Biochemist: The target is UPF0223 protein SMU_1141c: MTKNYAYPLDLSWSTEEITSVLSFLNLVEKAYENRVEAALLLKSYQNYKTIVSSKLQEKQIDRNFERVSGYSTYRAVQAAKAKEKGFISLEN

The starting nanobody, numbered sequentially along its chain, is: QVQLVESGGGLVQPGGSLRLSCAASGFTFSSYIMNWVRQPPGKGLEWVSGIDSDGSLTTYADSVEGRFTIIRDNDKKMVYLQMTSLKTEDTAVYYCAREPDDDDDLFSPNPPVEGQGTQVTVSS

Predicted complex (target, then binder):
Amino acid sequence: MTKNYAYPLDLSWSTEEITSVLSFLNLVEKAYENRVEAALLLKSYQNYKTIVSSKLQEKQIDRNFERVSGYSTYRAVQAAKAKEKGFISLEN
Amino acid sequence: QVQLVESGGGLVQPGGSLRLSCAASGFTFSSYIMNWVRQPPGKGLEWVSGIDSDGSLTTYADSVEGRFTIIRDNDKKMVYLQMTSLKTEDTAVYYCAREPDDDDDLFSPNPPVEGQGTQVTVSS
């Protein structure tokens, strides 16, 4: 069983905004499940932050996502920032 | 110079209510996200709730959502935690903690505590 959880989405978001947030969360999943390019994750994160611009909202999403998935958006972004170029791969 | 002073704790029975207060001084309060964190006996710090700098967004840990309400008053430089339906699991020292509300940094998963805290004991 690989995935059986709901993504922490905000019902007030447009379809485009939901797609952008999901795209970012999917890259966080790839970082844990296989590997992901650090630059790609960071570019997606920048777009994600235009939608989830509040640090507090970002914290809420991170906590809710980790509760259902076991994956931390915080750790993924920190690892990508530290790597800058190349791939990151994370363990739970 | 920076001070966060927690108060309002006490002994209460399960199902009871308390309102915690945090008085802030020595920094630009309206520029900070404020959080409540707690330390249960023999355990590490556990984040409870947060409120952004203008009060427009509040967040809660799953374990307290629906029971606790975080409130701030920027004019008085106060943050509060209204606790209801208290459980024995809520027994802890409660601290308020601050985090700069800016766009460029990642959020802080566990902001540092700076005050003495206030003891909440929920016991039959």
């Amino acid at each position: 069983m690989t995935k059986n959880y709901a993504y922490p989405l905000d019902l007030s978001w447009s379809t485009e905004e939901i797609t952008s947030v999901l795209s970012f969360l999917n890259l966080v999943e790839k970082a844990y499940e296989n590997r992901v390019e650090a630059a790609l994750l960071l570019k997606s994160y920048q777009n994600y932050k235009t939608i989830v611009s509040s640090k507090l909202q970002e914290k809420q999403i991170d906590r809710n996502f980790e509760r259902v998935s076991g994956y931390s958006t915080y750790r993924a972004v920190q690892a990508a920032k530290a790597k800058e170029k190349g791939f990151i791969s994370l363990e739970n | 110079q920076v001070q966060l002073v927690e108060s309002g704790g006490g002994l209460v029975q399960p199902g009871g209510s308390l309102r915690l207060s945090c008085a802030a001084s020595g920094f630009t309060f309206s520029s900070y996200i404020m959080n409540w964190v707690r330390q249960p006996p023999g355990k590490g710090l556990e984040w409870v709730s947060g409120i952004d700098s203008d009060g427009s967004l509040t967040t809660y840990a799953d374990s307290v959502e629906g029971r606790f309400t975080i409130i701030r008053d920027n004019d008085k430089k106060m943050v509060y935690l209204q606790m209801t339906s208290l459980k024995t699991e809520d027994t802890a020292v409660y601290y308020c903690a601050r985090e700069p509300d800016d766009d460029d940094d990642l959020f802080s998963p566990n902001p540092p505590v700076e005050g003495q805290g206030t003891q909440v004991t929920v016991s039959s």

Structural biologist: All structures and binding effects here are computed predictions, not measurements.

Biochemist: What is expected of D102W+P109V relative to the starting design?

Structural biologist: Binding is likely much impaired. Originally, binder Asp102 forms a salt bridge with target Lys55, and binder Pro109 rests against target Tyr74. The candidate has no reliable modelled placement, and neither mutation can be blamed alone.

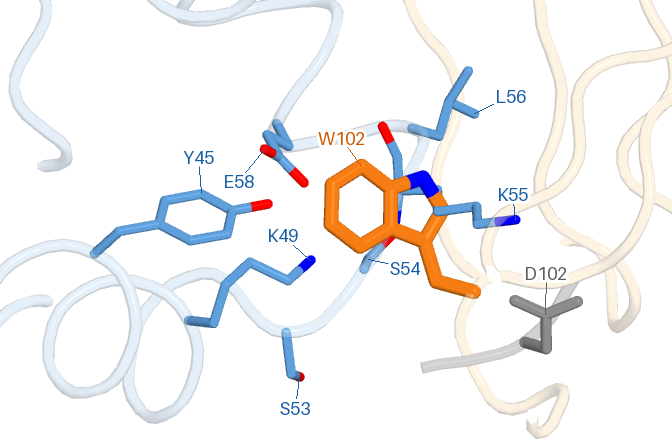
D102W is overlaid on the earlier pose near target Lys55, with the old side chain gray, the new orange and target residues blue. These views use one predicted model apiece and draw its polar contacts as dashes; some don't hold up in repeat predictions, and the text doesn't count them.

Biochemist: If built, would D101E+L106M beat the starting design?

Structural biologist: Most likely, yes, so both mutations carry forward. Binder Met106 keeps leucine's contacts with target Tyr45, Tyr74 and Val77, exchanging Gln78 for Thr73. Binder position 101 makes no stable contact either way, and target Lys55 switches its salt bridge from binder Asp102 to Asp103. This candidate alone cannot apportion credit.

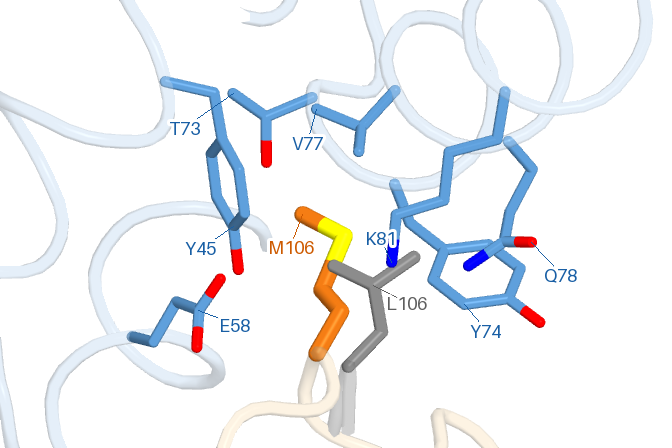
L106M is shown with target Tyr45, Thr73, Tyr74 and Val77.

Biochemist: Hypothetically, would adding D102N make binding worse or better?

Structural biologist: Better, by prediction, and it is kept. Binder Asp102 has no lasting partner, whereas asparagine hydrogen-bonds to target Ser53. Binder Glu101 also gains a backbone-to-backbone hydrogen bond with target Lys55. Removing one charge may help this very acidic loop settle.

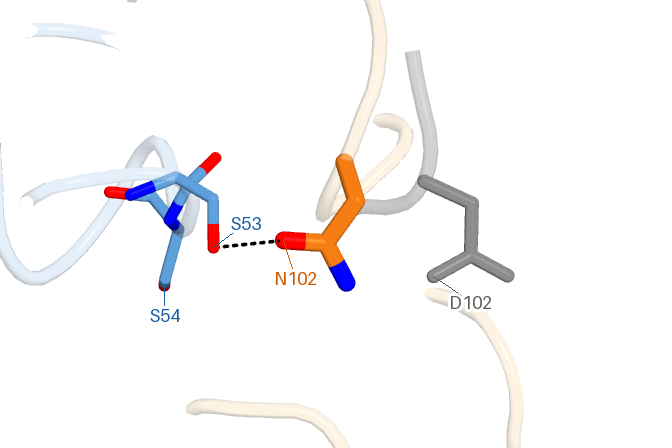
D102N appears near target Ser53 and Ser54, with the old binder overlaid on the new pose.

Biochemist: How should F107T+P111Q compare with the best design so far?

Structural biologist: Likely far worse. Binder Phe107 nestles among target Lys55, Glu58, Lys59, Asp62 and Tyr74, and threonine holds none of them. Binder position 111 loses only a glancing touch on target Lys59, so I suspect the missing ring, though the mutations come together.

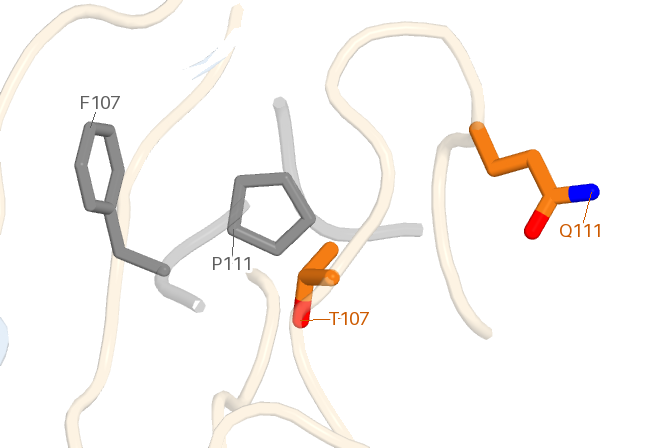
F107T+P111Q is shown with the old binder overlaid on the new pose.

Biochemist: Would a P100S candidate beat the best design so far?

Structural biologist: Probably not; it is predicted to fall short. Binder Pro100 only brushes target Lys55, while serine makes a backbone hydrogen bond to it. However, hydrogen bonds from binder Tyr60 to target Arg63 and binder Glu101 to target Ser54 disappear. Proline's rigidity may help shape the loop.

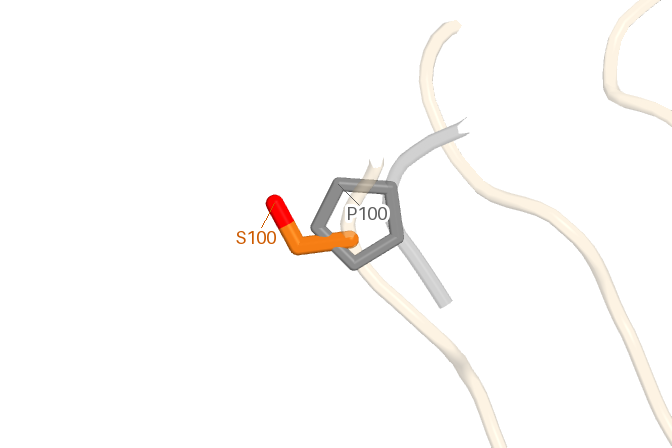
P100S is shown in close-up.

Biochemist: Would E101D help or hurt binding?

Structural biologist: Hurt, the predictions say. Binder Glu101 lies against target Ser54, hydrogen-bonds to it and pairs backbones with target Lys55. Aspartate keeps the charge but none of these contacts, perhaps because it is one carbon shorter.

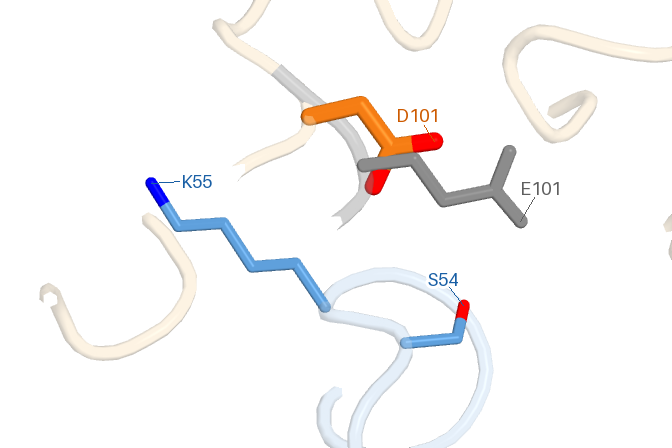
E101D is shown beside target Ser54 and Lys55.

Biochemist: What is the expected outcome of F107L?

Structural biologist: Likely weaker binding. Binder Leu107 still touches target Lys55 and Lys59 and adds Leu56, but loses Glu58, Asp62 and Tyr74. Being hydrophobic seems insufficient without the breadth of the ring.

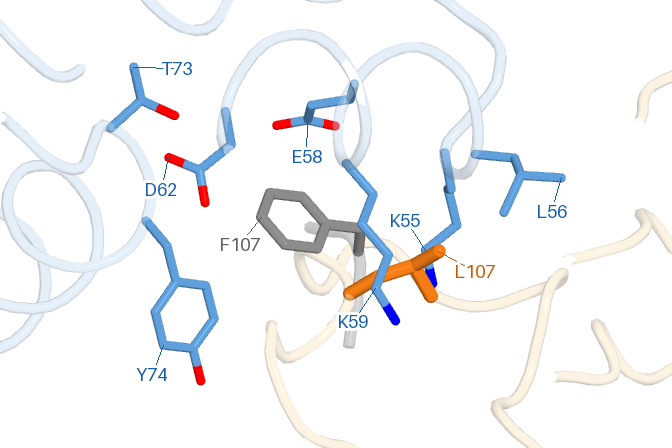
F107L is shown among target Lys55, Leu56, Glu58, Lys59, Asp62 and Tyr74.

Biochemist: Assuming E101L were made, would it come out ahead?

Structural biologist: Probably not; its predicted binding is weaker. Binder Leu101 merely grazes target Lys55, giving up glutamate's bonds to that residue and Ser54. Together with the aspartate result, this suggests that both reach and polarity matter.

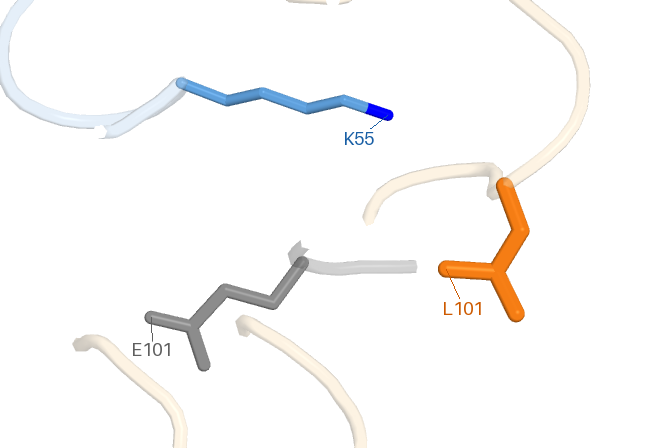
E101L appears beside target Lys55, with the old binder overlaid on the new pose.

Biochemist: Would F107W make the binder worse or better?

Structural biologist: Far worse, as modelled. Binder Trp107 touches the same target residues as phenylalanine, and only binder Glu101's packing against target Ser54 is lost. The contacts don't explain so large a drop, although the bigger ring may fit poorly.

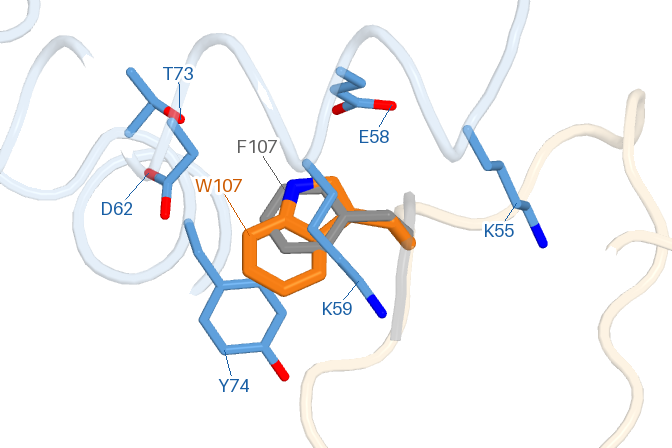
F107W is shown among target Lys55, Glu58, Lys59, Asp62 and Tyr74.

Biochemist: How is M106Y expected to fare?

Structural biologist: Binding is likely much impaired. Binder Tyr106 meets target Tyr45, Tyr74 and Val77, as methionine does, but binder Glu101 loses its hold on target Ser54 and Lys55. A rigid ring may displace the rest of the loop.

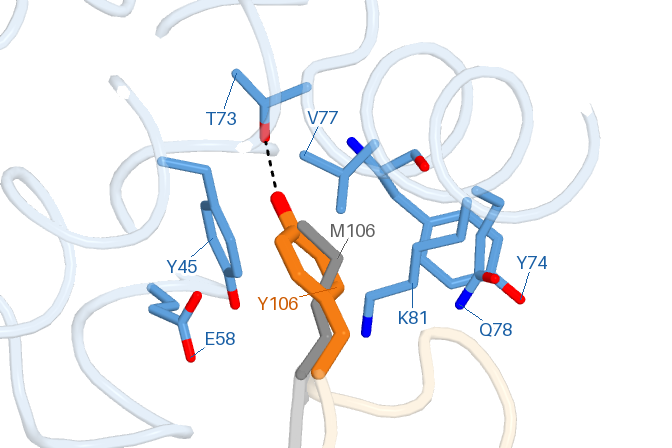
M106Y is shown with target Tyr45, Tyr74 and Val77.

Biochemist: Would M106L outdo the best design so far?

Structural biologist: Probably not; it is predicted to fall far short. Restoring binder Leu106 keeps those three neighbors and adds target Gln78. Yet binder Glu101 leaves target Ser54, and binder Asp62 loses its salt bridge to target Arg63. Methionine's flexible, unbranched chain may fit where leucine and tyrosine disturb other contacts.

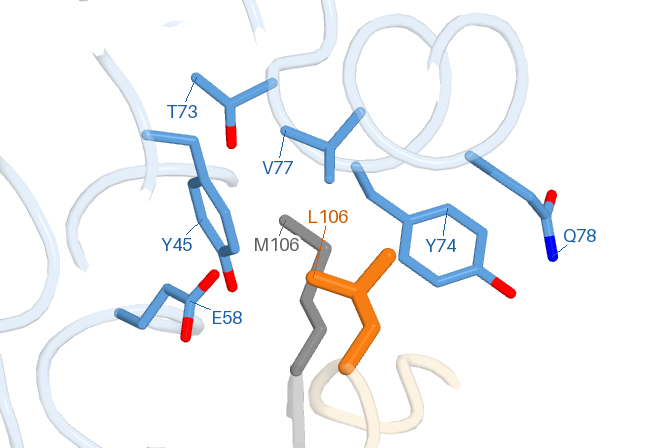
M106L is shown with target Tyr45, Tyr74, Val77 and Gln78.

Biochemist: Hypothetically, is binding worse or better with T59M?

Structural biologist: Better, as computed, making this the best design so far. Binder Thr59 touches only target Leu56, while methionine also reaches Lys59, Gln60 and Arg63, plausibly lying along their side-chain carbons. Binder Asp103 gains a backbone hydrogen bond to target Lys49, although binder Glu101's hydrogen bond to target Ser54 goes.

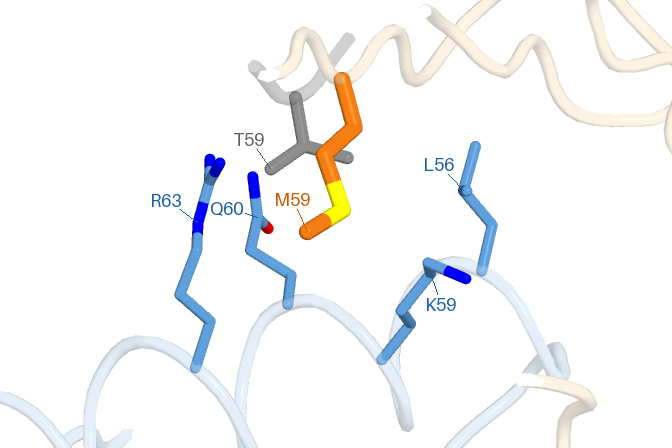
T59M is shown with target Leu56, Lys59, Gln60 and Arg63.

Biochemist: What is expected from adding D104Q?

Structural biologist: Likely comparable binding, so it isn't kept. Either side chain at binder position 104 only skims target Lys49 and Lys81, so the negative charge seems to contribute little.

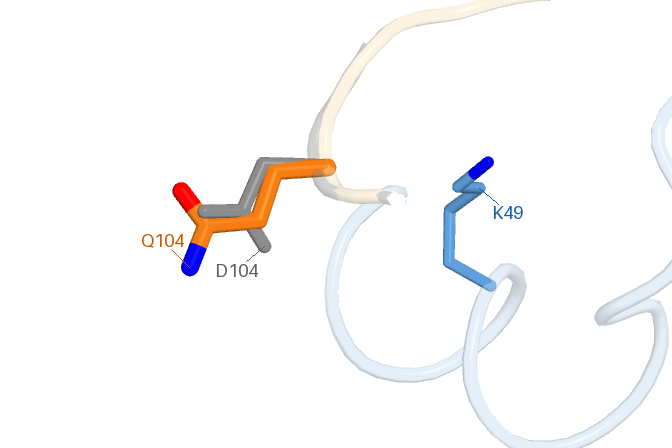
D104Q is shown near target Lys49.

Biochemist: If built, would N102D+S108T beat the best design so far?

Structural biologist: Probably not; it is expected to bind less well. Binder Asn102 now hydrogen-bonds to target Lys49, and aspartate loses that bond. Binder position 108 keeps its backbone hydrogen bond to target Lys59. That points toward N102D without isolating it.

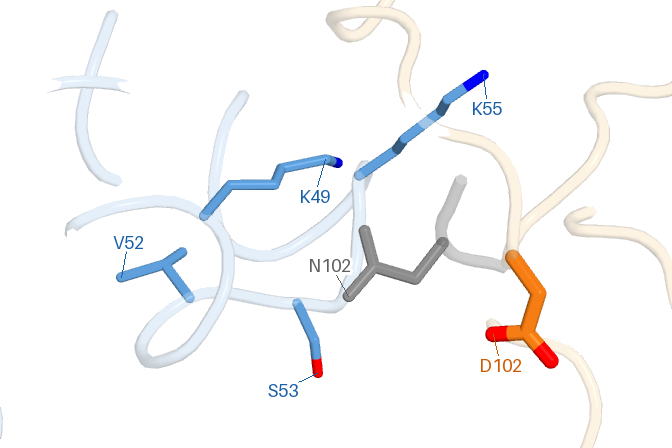
N102D is shown near target Lys49, Ser53 and Lys55.

Biochemist: Would D52F weaken binding or strengthen it?

Structural biologist: Weaken it greatly, by prediction. Binder Phe52 keeps aspartate's contact with target Leu56 and adds Ser54, but binder Leu57 comes away from target Leu56 and Gln57. The ring may crowd out its neighbor.

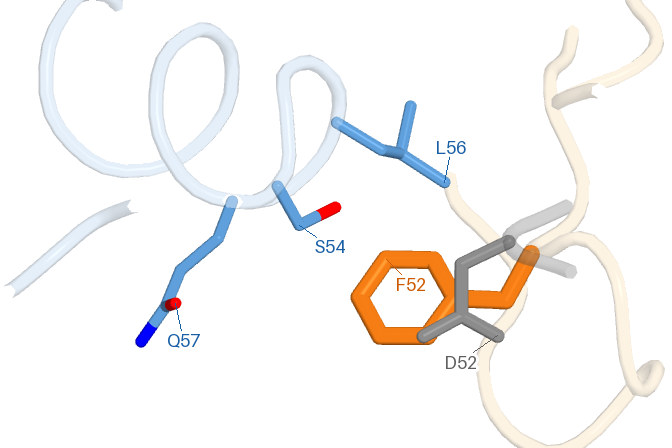
D52F is shown with target Ser54, Leu56 and Gln57.

Biochemist: How should D52K+P109F compare with the best design so far?

Structural biologist: Binding is likely improved, and both mutations stay. Binder position 52 shifts from target Leu56 to Ser54. Binder Phe109, like proline, touches target Tyr74 and makes a backbone hydrogen bond to target Lys59. Binder Glu101 regains its hydrogen bond to target Ser54, and binder Asn102 settles against target Ser53. Either mutation, or both, could be responsible.

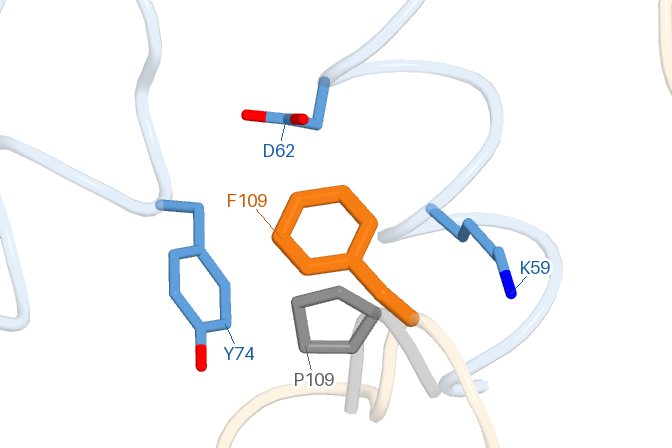
P109F is shown with target Lys59, Asp62 and Tyr74.

Biochemist: Would a D104R candidate beat that design?

Structural biologist: Probably not; modelled binding falls short. Binder position 104 trades a faint touch on target Lys81 for faint ones on Gln46 and Lys49. Despite new hydrogen bonds elsewhere, binder Lys52 and Glu101 lose packing against target Ser54, and binder Asn102 loses its bond to target Lys49. A positive charge near target lysines may unsettle the loop.

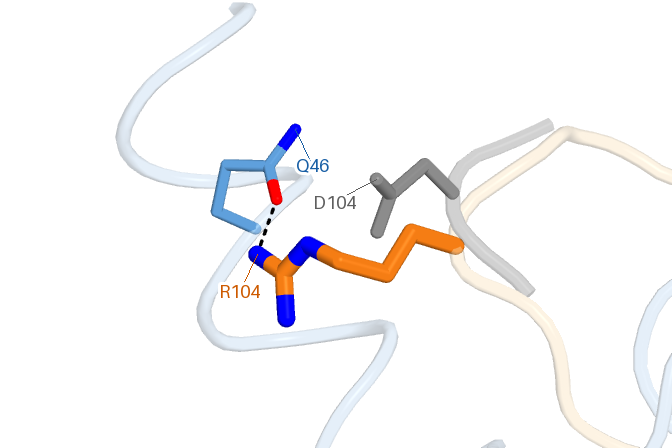
D104R is shown near target Gln46.

Biochemist: And would D104E be worse or better?

Structural biologist: Neither, by prediction, so binder Asp104 stays. Aspartate grazes target Lys81, and glutamate adds only a slight brush with target Lys49.

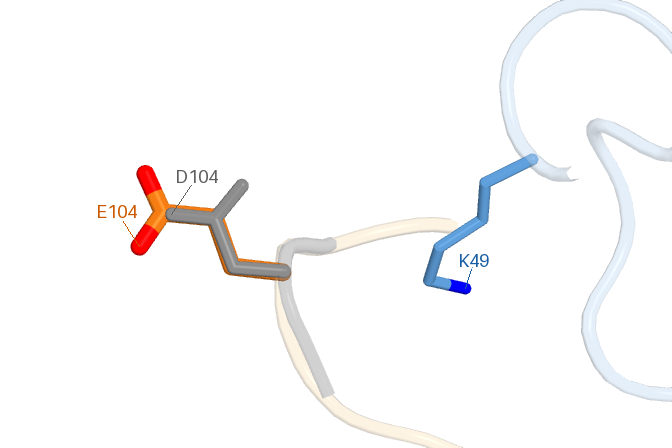
D104E is shown near target Lys49.

Biochemist: Which design is best overall?

Structural biologist: The one carrying D52K+T59M+D101E+D102N+L106M+P109F. It is predicted to bind far better than the start, with a confidently modelled interface: QVQLVESGGGLVQPGGSLRLSCAASGFTFSSYIMNWVRQPPGKGLEWVSGIKSDGSLTMYADSVEGRFTIIRDNDKKMVYLQMTSLKTEDTAVYYCAREPENDDDMFSFNPPVEGQGTQVTVSS

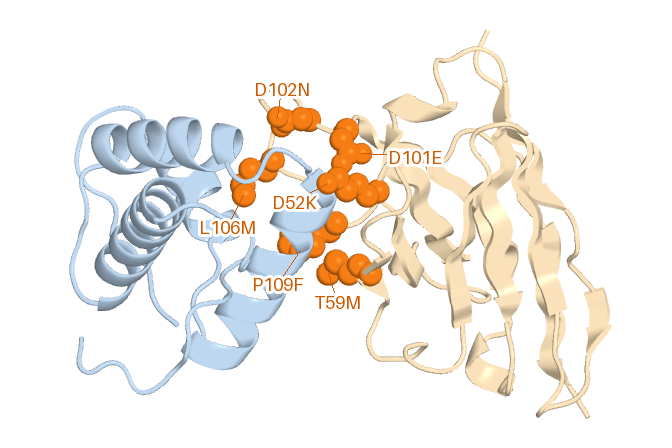
The final complex shows the target in pale blue, the binder in pale orange and the mutated side chains as orange spheres.

Biochemist: So what does this target want from a binder?

Structural biologist: The predictions favor closely fitted hydrophobic groups against its helices. Binder Phe107 sits among target Lys55, Glu58, Lys59, Asp62 and Tyr74. Flexible binder Met106 covers target Tyr45, Tyr74 and Val77, while binder Met59 stretches from target Leu56 to Arg63.

They also favor a polar loop, with binder Pro100 followed by Glu101, Asn102 and Asp103, the last three bonding to target Lys49, Ser53, Ser54 and Lys55. Binder Lys52 and Phe109 are supported only as a pair, and position 104 accepts aspartate, glutamate or glutamine.

In the binder, the predictions argue against shrinking or enlarging Phe107, leucine or tyrosine at 106, a shorter or nonpolar residue at 101, serine at 100, phenylalanine at 52 and arginine at 104. An extra contact at one position is no guarantee of improvement when others are lost elsewhere.